The starting design is an antibody Fv set against a dihydrodipicolinate synthase family protein from Bacillota. Residues are numbered sequentially along each chain shown, not by an antibody numbering scheme.

Target: MSKNKTFKTIFPAIAVPFNEDYTINEPEFRKYINWIASIDGIDGVVCNGHTGEITALSREERKRVVEIVNEEAGDKLTIVSGVNSESTEDAIEMARDAKEAGANGILLMPPHMWLRFE

Starting design: VH: EVQLQQSGPGLVKPSQTLSLTCAISGDSISNKKAAWNWIRQSPSRGLEWLGRTSLRSEWNNDYAVSVKSRITINPDTSKNQFSLQLNSVTPEDTAVYYCARYGALGGGPNKRYYYYVWGQGTMVTVSS VL: QAVVTQPASVSGSPGQSITISCTGTSSDIILFPFVSWYQQHPGKAPKLIIYEVSKRPSGISYRFSGSKSGNTASLTISGLQAEDEANYYCSSGPRGRSFGGGTKVTVL

In silico complex, binder last:
């Protein structure tokens, strides 16, 4: 059946697990990412999106999230990082951080379009 | 310098198992920044990815849907090599088989993956 | 998983420039992230010549250049030479699970 040659892809938004001291629980996060990467039909993920009250991550933590996803499944998943556009200057720096960490693109929030690094 | 050296028979009878081995030098099969692949090529199908093995949080195998029921790729950490087994072969499995490293070119900000290192290729004919 | 389409053949005369296209399908149109190009001479393994759309690995002639516009990546070979006669494959997406159908370049 030729329909299987043109899959519609799903990019789930992923949540970040935390330790009691509010640092990223990296071992649990890596297990979660590995599991997502094993699911047929998932070709990519959105990280650093709006996923709850505990998602107020610092700039360094948002970069670290992308780094972990890329280290764990960069050979398997397209990685899109959300960027909060508090200001144009902040958005540019966050986009640069995401690219350095291995993201394939960014999602400007609130999202009206997807951007890819060129 | 990373190099891949393939070995295995070039003639396999229908219904038997195709078995190939790829030895790695200059890198470790346990390198968490690489994935170790088998890719075959025939005139009718071009380059066809068959599957990979990789170590991340644990060993993971990933196989093409077209061969998933018949394929096994095993890492051998003590010998720094990985194997391909393809069961129940038919003449349509006749192809040149390559092993290939899928990984980054360097450790800088470029963290994307590519097939930079390939084995020399093994022509496998499936025939009575 | 990304599916890409290439022309079956392209030809040119020595010294000319030729361009090979690699176009993504609708199933991957949201993101066409990074494109790599592989050259393969008969009887040889494929060789990476372009990565990350437009970058060359060490040892690859600057006669090979890459670019991207929309959902189409292009490989350009300038100053075409006899040794450029080969098959050229593109690959897109982070998984490395698929290649284009290949383009045979003929030097006239």
């Amino acid at each position: 059946m030729s329909k299987n040659k043109t899959f519609k892809t799903i990019f789930p938004a992923i949540a970040v697990p935390f330790n009691e001291d509010y640092t990223i629980n990296e071992p649990e996060f890596r297990k979660y990412i590995n599991w997502i990467a094993s699911i047929d039909g998932i070709d990519g993920v959105v990280c650093n999106g709006h996923t709850g009250e505990i998602t107020a991550l610092s700039r360094e933590e948002r970069k670290r999230v992308v780094e972990i996803v890329n280290e764990e499944a960069g050979d398997k998943l397209t990685i899109v990082s959300g960027v909060n556009s508090e200001s144009t200057e902040d958005a540019i720096e966050m986009a640069r951080d995401a690219k350095e960490a291995g993201a394939n693109g960014i999602l400007l929030m609130p999202p009206h379009m997807w951007l890819r690094f060129e | 310098e990373v190099q891949l050296q393939q070995s295995g028979p070039g003639l396999v009878k229908p219904s038997q198992t195709l078995s190939l081995t790829c030895a790695i030098s200059g890198d470790s099969i346990s390198n968490k920044k690489a994935a170790w692949n088998w890719i075959r090529q025939s005139p009718s199908r071009g380059l066809e990815w068959l599957g990979r093995t990789s170590l991340r949080s644990e060993w993971n195998n990933d196989y093409a849907v077209s061969v998933k029921s018949r394929i096994t790729i095993n890492p051998d950490t003590s010998k720094n090599q990985f194997s391909l087994q393809l069961n129940s072969v038919t003449p349509e499995d006749t192809a040149v088989y390559y092993c290939a490293r899928y990984g980054a070119l360097g450790g800088g900000p470029n963290k994307r993956y590519y097939y930079y290192v390939w084995g020399q290729g093994t022509m496998v004919t499936v025939s009575s | 998983q990304a599916v890409v389409t290439q022309p079956a053949s392209v030809s040119g005369s020595p010294g000319q420039s030729i361009t090979i296209s690699c176009t993504g399908t609708s199933s991957d149109i949201i993101l066409f992230p990074f494109v790599s190009w592989y050259q393969q001479h008969p009887g040889k393994a494929p060789k990476l010549i372009i990565y990350e759309v437009s970058k060359r690995p060490s040892g690859i002639s600057y006669r090979f250049s890459g670019s991207k516009s929309g959902n189409t990546a292009s490989l350009t070979i300038s100053g075409l030479q006899a040794e450029d006669e080969a098959n050229y494959y593109c690959s897109s997406g982070p998984r490395g699970r698929s290649f284009g159908g290949g383009t045979k370049v003929t030097v006239l």

The heavy chain gathers around target D75, with R56 forming a salt bridge, R52 hydrogen bonding to its backbone, and Y102 and Y113 resting against it. Heavy S57 and N60 hydrogen bond to the helical target residues E72 and N34, respectively. Light R95 pairs with target D43 and lies along K76, while light P94 meets target T78.

All structures and outcomes here are computed predictions of the interface, not measurements. Each mutant is compared with the incumbent, the best design so far.

## Mutant 1

What follows from heavy A to N at position 35 and Y to K at 113, with light P to L at 33 and R to Y at 95?

Prediction: Affinity decreases. Heavy A35 in CDR-H1 grazed target D75, heavy Y113 in CDR-H3 leaned on it, and light P33 in CDR-L1 had no lasting partner. Light R95 in CDR-L3 supplied a salt bridge to target D43. The mutant cannot be placed reliably, so its contacts are unknown and no single edit can be blamed.

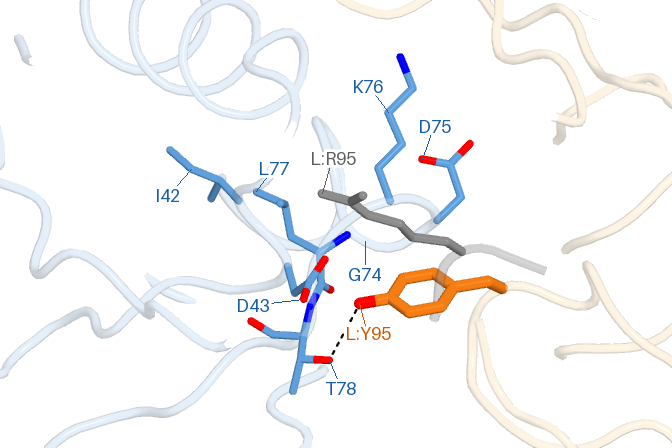
Light R to Y at position 95 near target D43 and K76, with the old side chain gray, the new one orange and target residues blue. Here and below, any dashes link polar atoms that lie close in one sampled model; only those that persist from model to model count as bonds in the text.

## Mutant 2

What does light R to Y at position 95 do alone?

Prediction: This edit suffices to lower affinity. The binding arrangement is again uncertain. Tyrosine is large but neutral, so it cannot replace arginine's charge pairing with target D43, a likely reason for the loss.

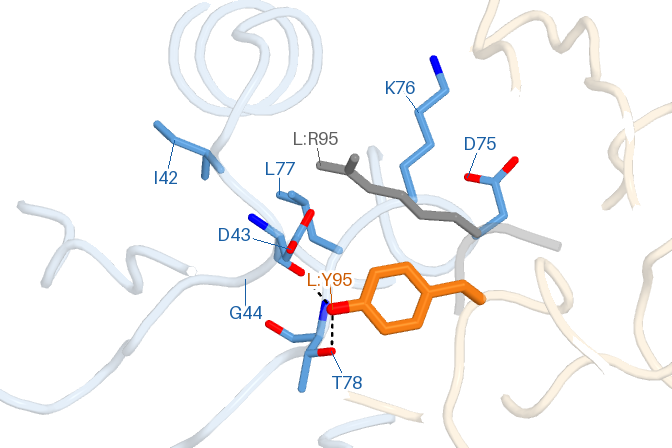
Light R to Y at position 95, with target D43, K76 and L77.

## Mutant 3

How does light R to T at position 95 compare?

Prediction: Affinity decreases, and no dependable pose emerges. Threonine lacks both the charge to pair with target D43 and the length to lie along K76. Since large and small neutral replacements both lose, the site appears to favor a long, positive side chain.

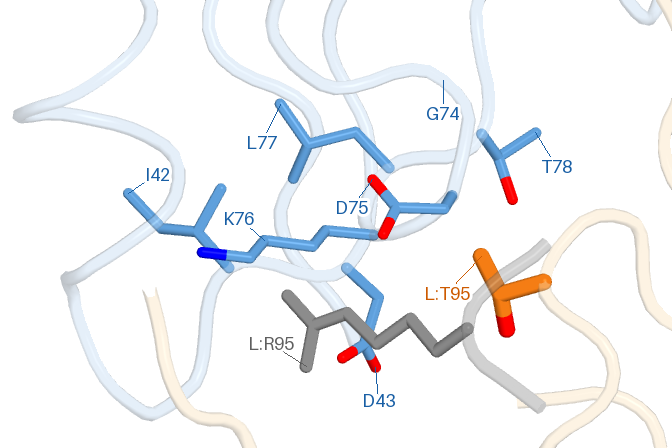
Light R to T at position 95, with target D43, K76 and T78.

## Mutant 4

What happens with light I to L at position 30 and P to L at 33?

Prediction: Affinity increases greatly. Neither CDR-L1 position had a consistent partner before. Now light L30 sits against target F11, and light L33 brushes target T78 and N104. The binder also shifts: heavy S57 meets target R30, heavy Y113 meets G74 and light L31 meets T9, while light P94 leaves T78 and light R95 loses its close packing with D43.

Leucine against phenylalanine buries greasy surface, and removing a proline may let the loop settle differently. Either could contribute. Both edits are carried forward in the new incumbent.

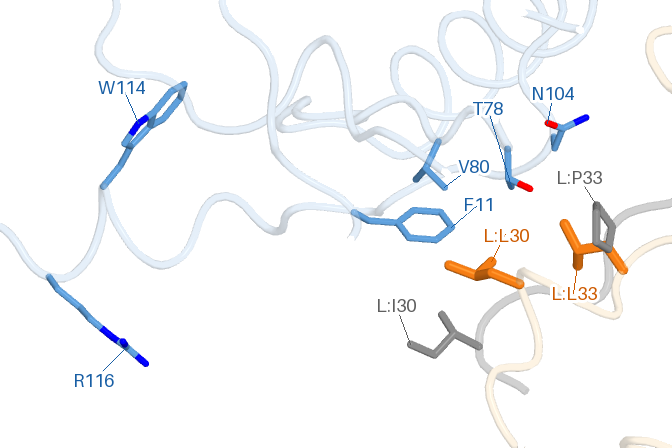
Light I to L at position 30 and P to L at 33, with target F11, T78 and N104.

## Mutant 5

What comes of heavy R to T at position 56, N to Q at 60 and K to L at 111, plus light F to V at 34?

Prediction: There is a large decrease in affinity. In CDR-H2, heavy R56 bridged to target D75 and rested on E72, while heavy N60 bonded to target N34. Light F34 in CDR-L1 covered target N104, and heavy K111 in CDR-H3 had no regular contact. The mutant has no trustworthy placement. Losing the salt bridge is a plausible cause, but it is not tested separately.

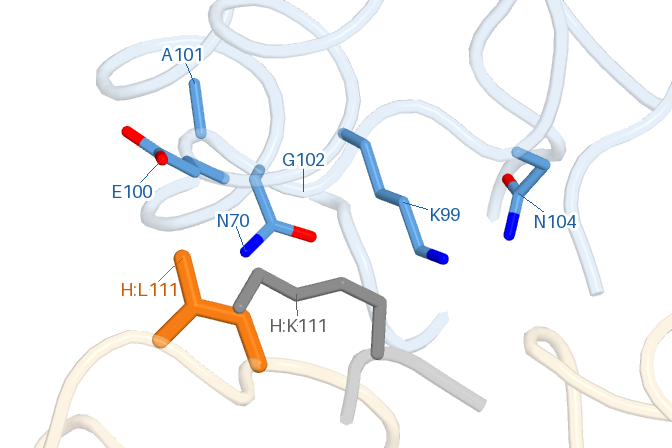
Heavy K to L at position 111, with target K99, E100 and A101.

## Mutant 6

How do heavy S to E at position 54 and N to S at 60 fare?

Prediction: The pair lowers affinity. In CDR-H2, S54 only grazed target D75. The glutamate gains a salt bridge with target K76, but brings negative charge close to D75. The shorter serine at 60 loses the hydrogen bond to target N34.

Nearby, heavy R56 leaves target E72 and approaches the like-charged K76, heavy R52 loses a salt bridge to D75, and heavy S57 parts from R30. These costs seem to outweigh the gains, which include a bond from heavy R112 to the target L77 backbone.

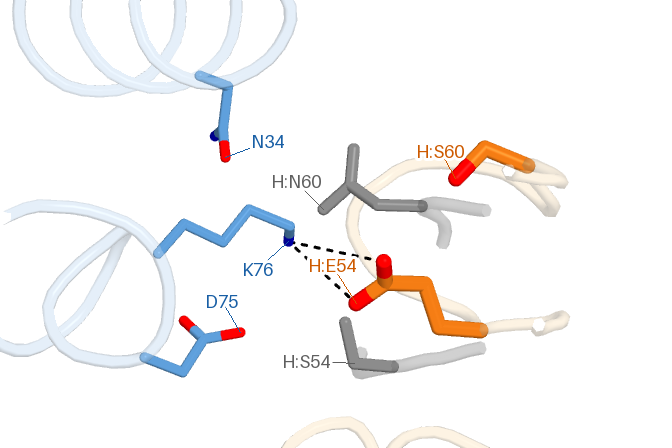
Heavy S to E at position 54 and N to S at 60, with target N34, D75 and K76.

## Mutant 7

What is the effect of heavy S to D at position 57?

Prediction: Affinity falls sharply. This CDR-H2 serine touched target R30 and hydrogen bonded to E72 through both backbone and side chain. The mutant's pose is unresolved, but aspartate would replace a hydroxyl donor with a negative charge beside a glutamate, probably turning attraction into repulsion.

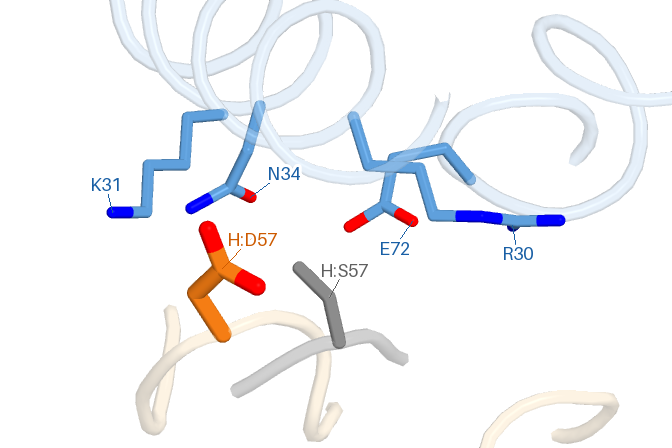
Heavy S to D at position 57, with target R30 and E72.

## Mutant 8

Where does light P to H at position 94 lead?

Prediction: Affinity goes down. In the incumbent, this CDR-L3 proline nestles against target D43, K76 and L77. Histidine instead touches and hydrogen bonds to target T78, and heavy R52 loses its salt bridge with D75. The compact, rigid proline apparently offers more than the new polar contact does.

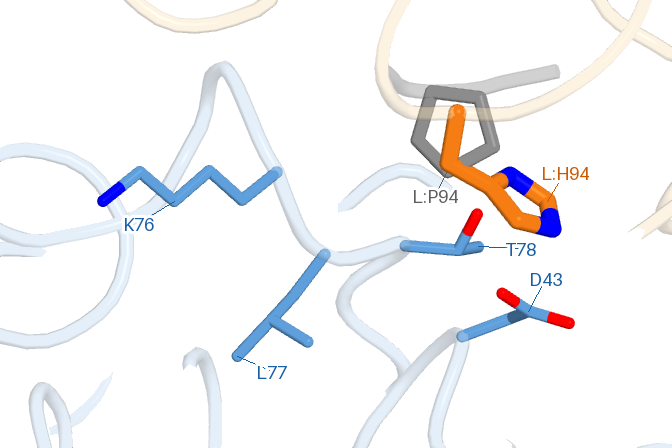
Light P to H at position 94, with target D43, K76, L77 and T78.

## Mutant 9

What about heavy R to D at position 112 with light S to Y at 26?

Prediction: Affinity decreases steeply. Heavy R112 in CDR-H3 only skimmed target N104, and light S26 in CDR-L1 skimmed target T6. No reliable pose is found afterward. One edit reverses a charge and the other adds bulk, but such faint contacts do not explain the size of the loss.

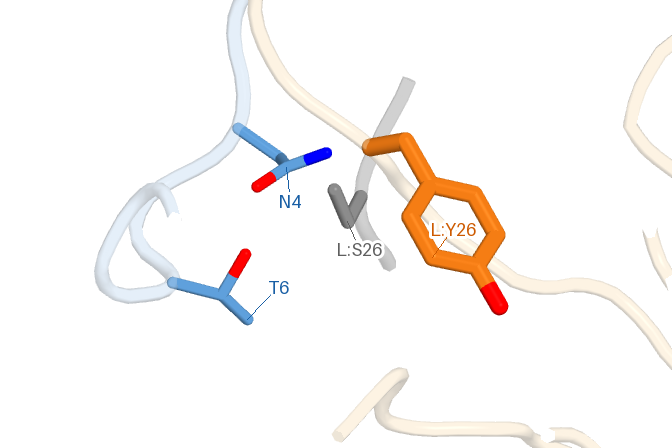
Light S to Y at position 26, laid onto the incumbent's pose near target N4 and T6.

## Mutant 10

What results from heavy R to N at position 52 and Y to R at 102, with light D to V at 28 and R to S at 95?

Prediction: A large drop in affinity follows. Heavy R52 in CDR-H2 and Y102 in CDR-H3 both engaged target D75, while light D28 in CDR-L1 brushed target T9. Light R95 paired with target D43 and bonded to the backbone of A37, I42 and K76, a network serine is too short to span. The mutant cannot be positioned with confidence. The loss fits the earlier edits at 95, though the others may share in it.

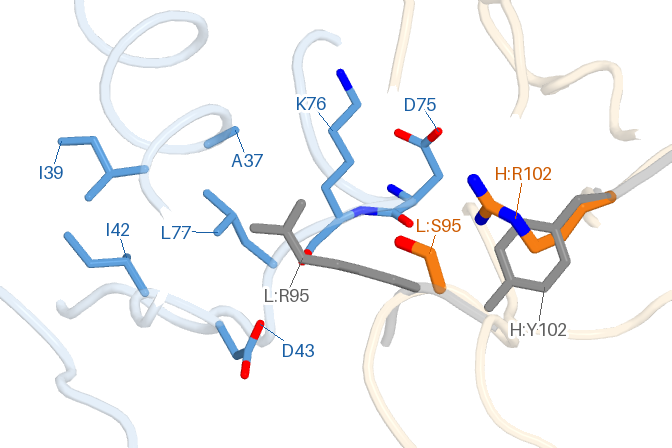
Light R to S at position 95 and heavy Y to R at 102, laid onto the incumbent's pose near target D43, D75 and K76.

## Mutant 11

What does light I to V at position 29 do?

Prediction: Affinity increases. The CDR-L1 isoleucine had no persistent contact, whereas the smaller valine lightly touches target F117. Elsewhere, heavy E58 gains a hydrogen bond to target N34. A subtle reseating may be responsible, since the direct contact is faint. This mutant becomes the incumbent.

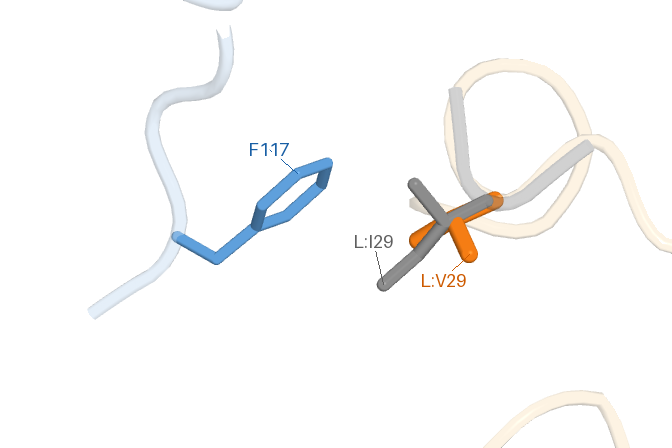
Light I to V at position 29, with target F117.

## Mutant 12

How does the heavy chain respond to E to M at position 58, Y to W at 102, G to A at 103 and Y to Q at 114?

Prediction: Together, the edits raise affinity. In CDR-H2, heavy M58 lies against target N34 where glutamate had hydrogen bonded. In CDR-H3, heavy W102 bonds to the target D75 backbone where tyrosine had simply rested against that residue, a role suited to tryptophan's ring NH. Positions 103 and 114 have no stable contact before or after.

Light R97 gains a salt bridge with target D40, and light P94 gains contact with D43. Heavy R52 loses its salt bridge to D75, and light R95 its bond to the K76 backbone. No edit can be credited alone, and all four pass into the new incumbent.

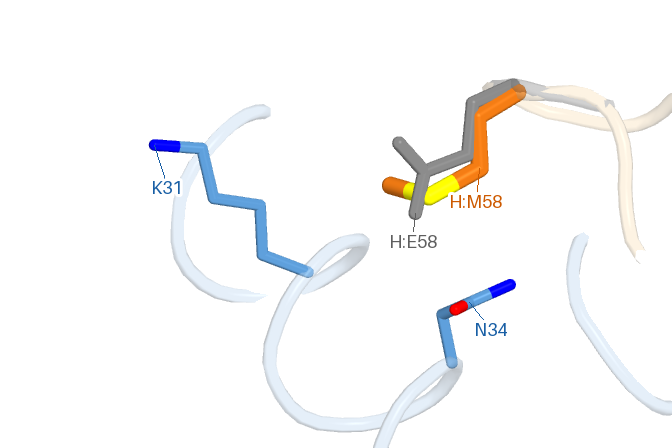
Heavy E to M at position 58, with target K31 and N34.

## Mutant 13

What happens with heavy S to N at position 54 and Y to M at 113?

Prediction: Affinity decreases greatly. Heavy S54 grazed target K76, and asparagine grazes both K76 and D75. Heavy Y113 covered target G74 and D75, but methionine keeps only D75. A flat ring may suit the exposed backbone at glycine better than a flexible chain, although crowding at 54 could also matter.

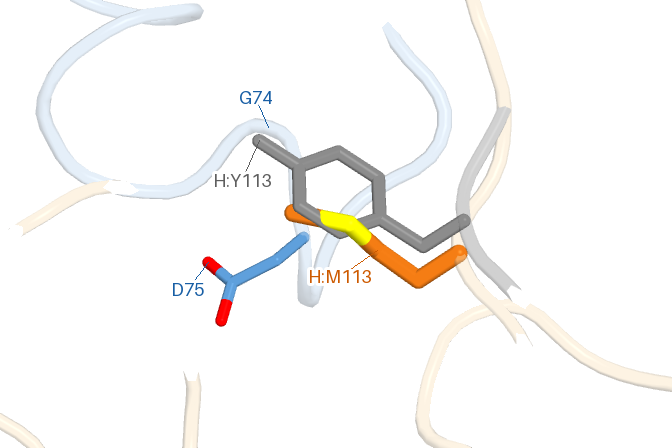
Heavy Y to M at position 113, with target G74 and D75.

## Mutant 14

What is the result of heavy Y to D at position 116?

Prediction: Affinity is essentially unchanged. Neither residue at this CDR-H3 position holds a contact with the target, which probably explains the tolerance. Light L31 loses its contact with target D43 at no evident cost. The incumbent stays.

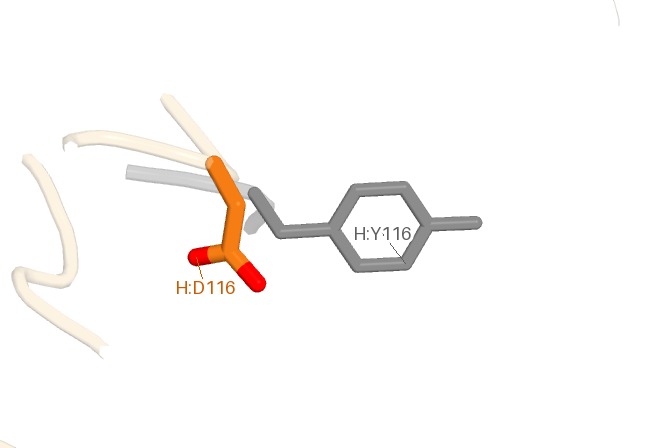
Heavy Y to D at position 116, with no target residue close enough to be drawn.

## The final design

Mutant 12 is the best overall, with a confidently modelled interface and far higher predicted affinity than the start. It carries light V29, L30 and L33, and heavy M58, W102, A103 and Q114.

Final design: VH: EVQLQQSGPGLVKPSQTLSLTCAISGDSISNKKAAWNWIRQSPSRGLEWLGRTSLRSMWNNDYAVSVKSRITINPDTSKNQFSLQLNSVTPEDTAVYYCARWAALGGGPNKRYQYYVWGQGTMVTVSS VL: QAVVTQPASVSGSPGQSITISCTGTSSDVLLFLFVSWYQQHPGKAPKLIIYEVSKRPSGISYRFSGSKSGNTASLTISGLQAEDEANYYCSSGPRGRSFGGGTKVTVL

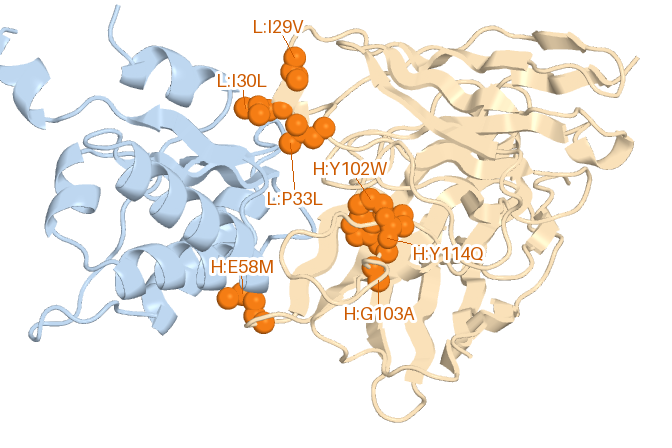
The whole final complex, with the target pale blue, the binder pale orange and side chains that differ from the start as orange spheres.

## What this target wants

The predictions favor positive side chains facing the target's acidic loops: light R95 and R97 at D43 and D40, and heavy R56 at D75. Single edits most clearly support arginine at light 95, a small hydrogen bond donor at heavy 57 facing target E72, and compact proline at light 94.

Grouped edits suggest aromatic rings at heavy 102 and 113 over target G74 and D75, and heavy M58 and N60 beside target N34. They also favor leucines at light 30 and 33, near target F11 and T78, while valine at light 29 helps on its own.

The predictions argue against adding acidic residues beside target E72 or D75, neutralizing light 95, or giving up a snug fit for an isolated hydrogen bond.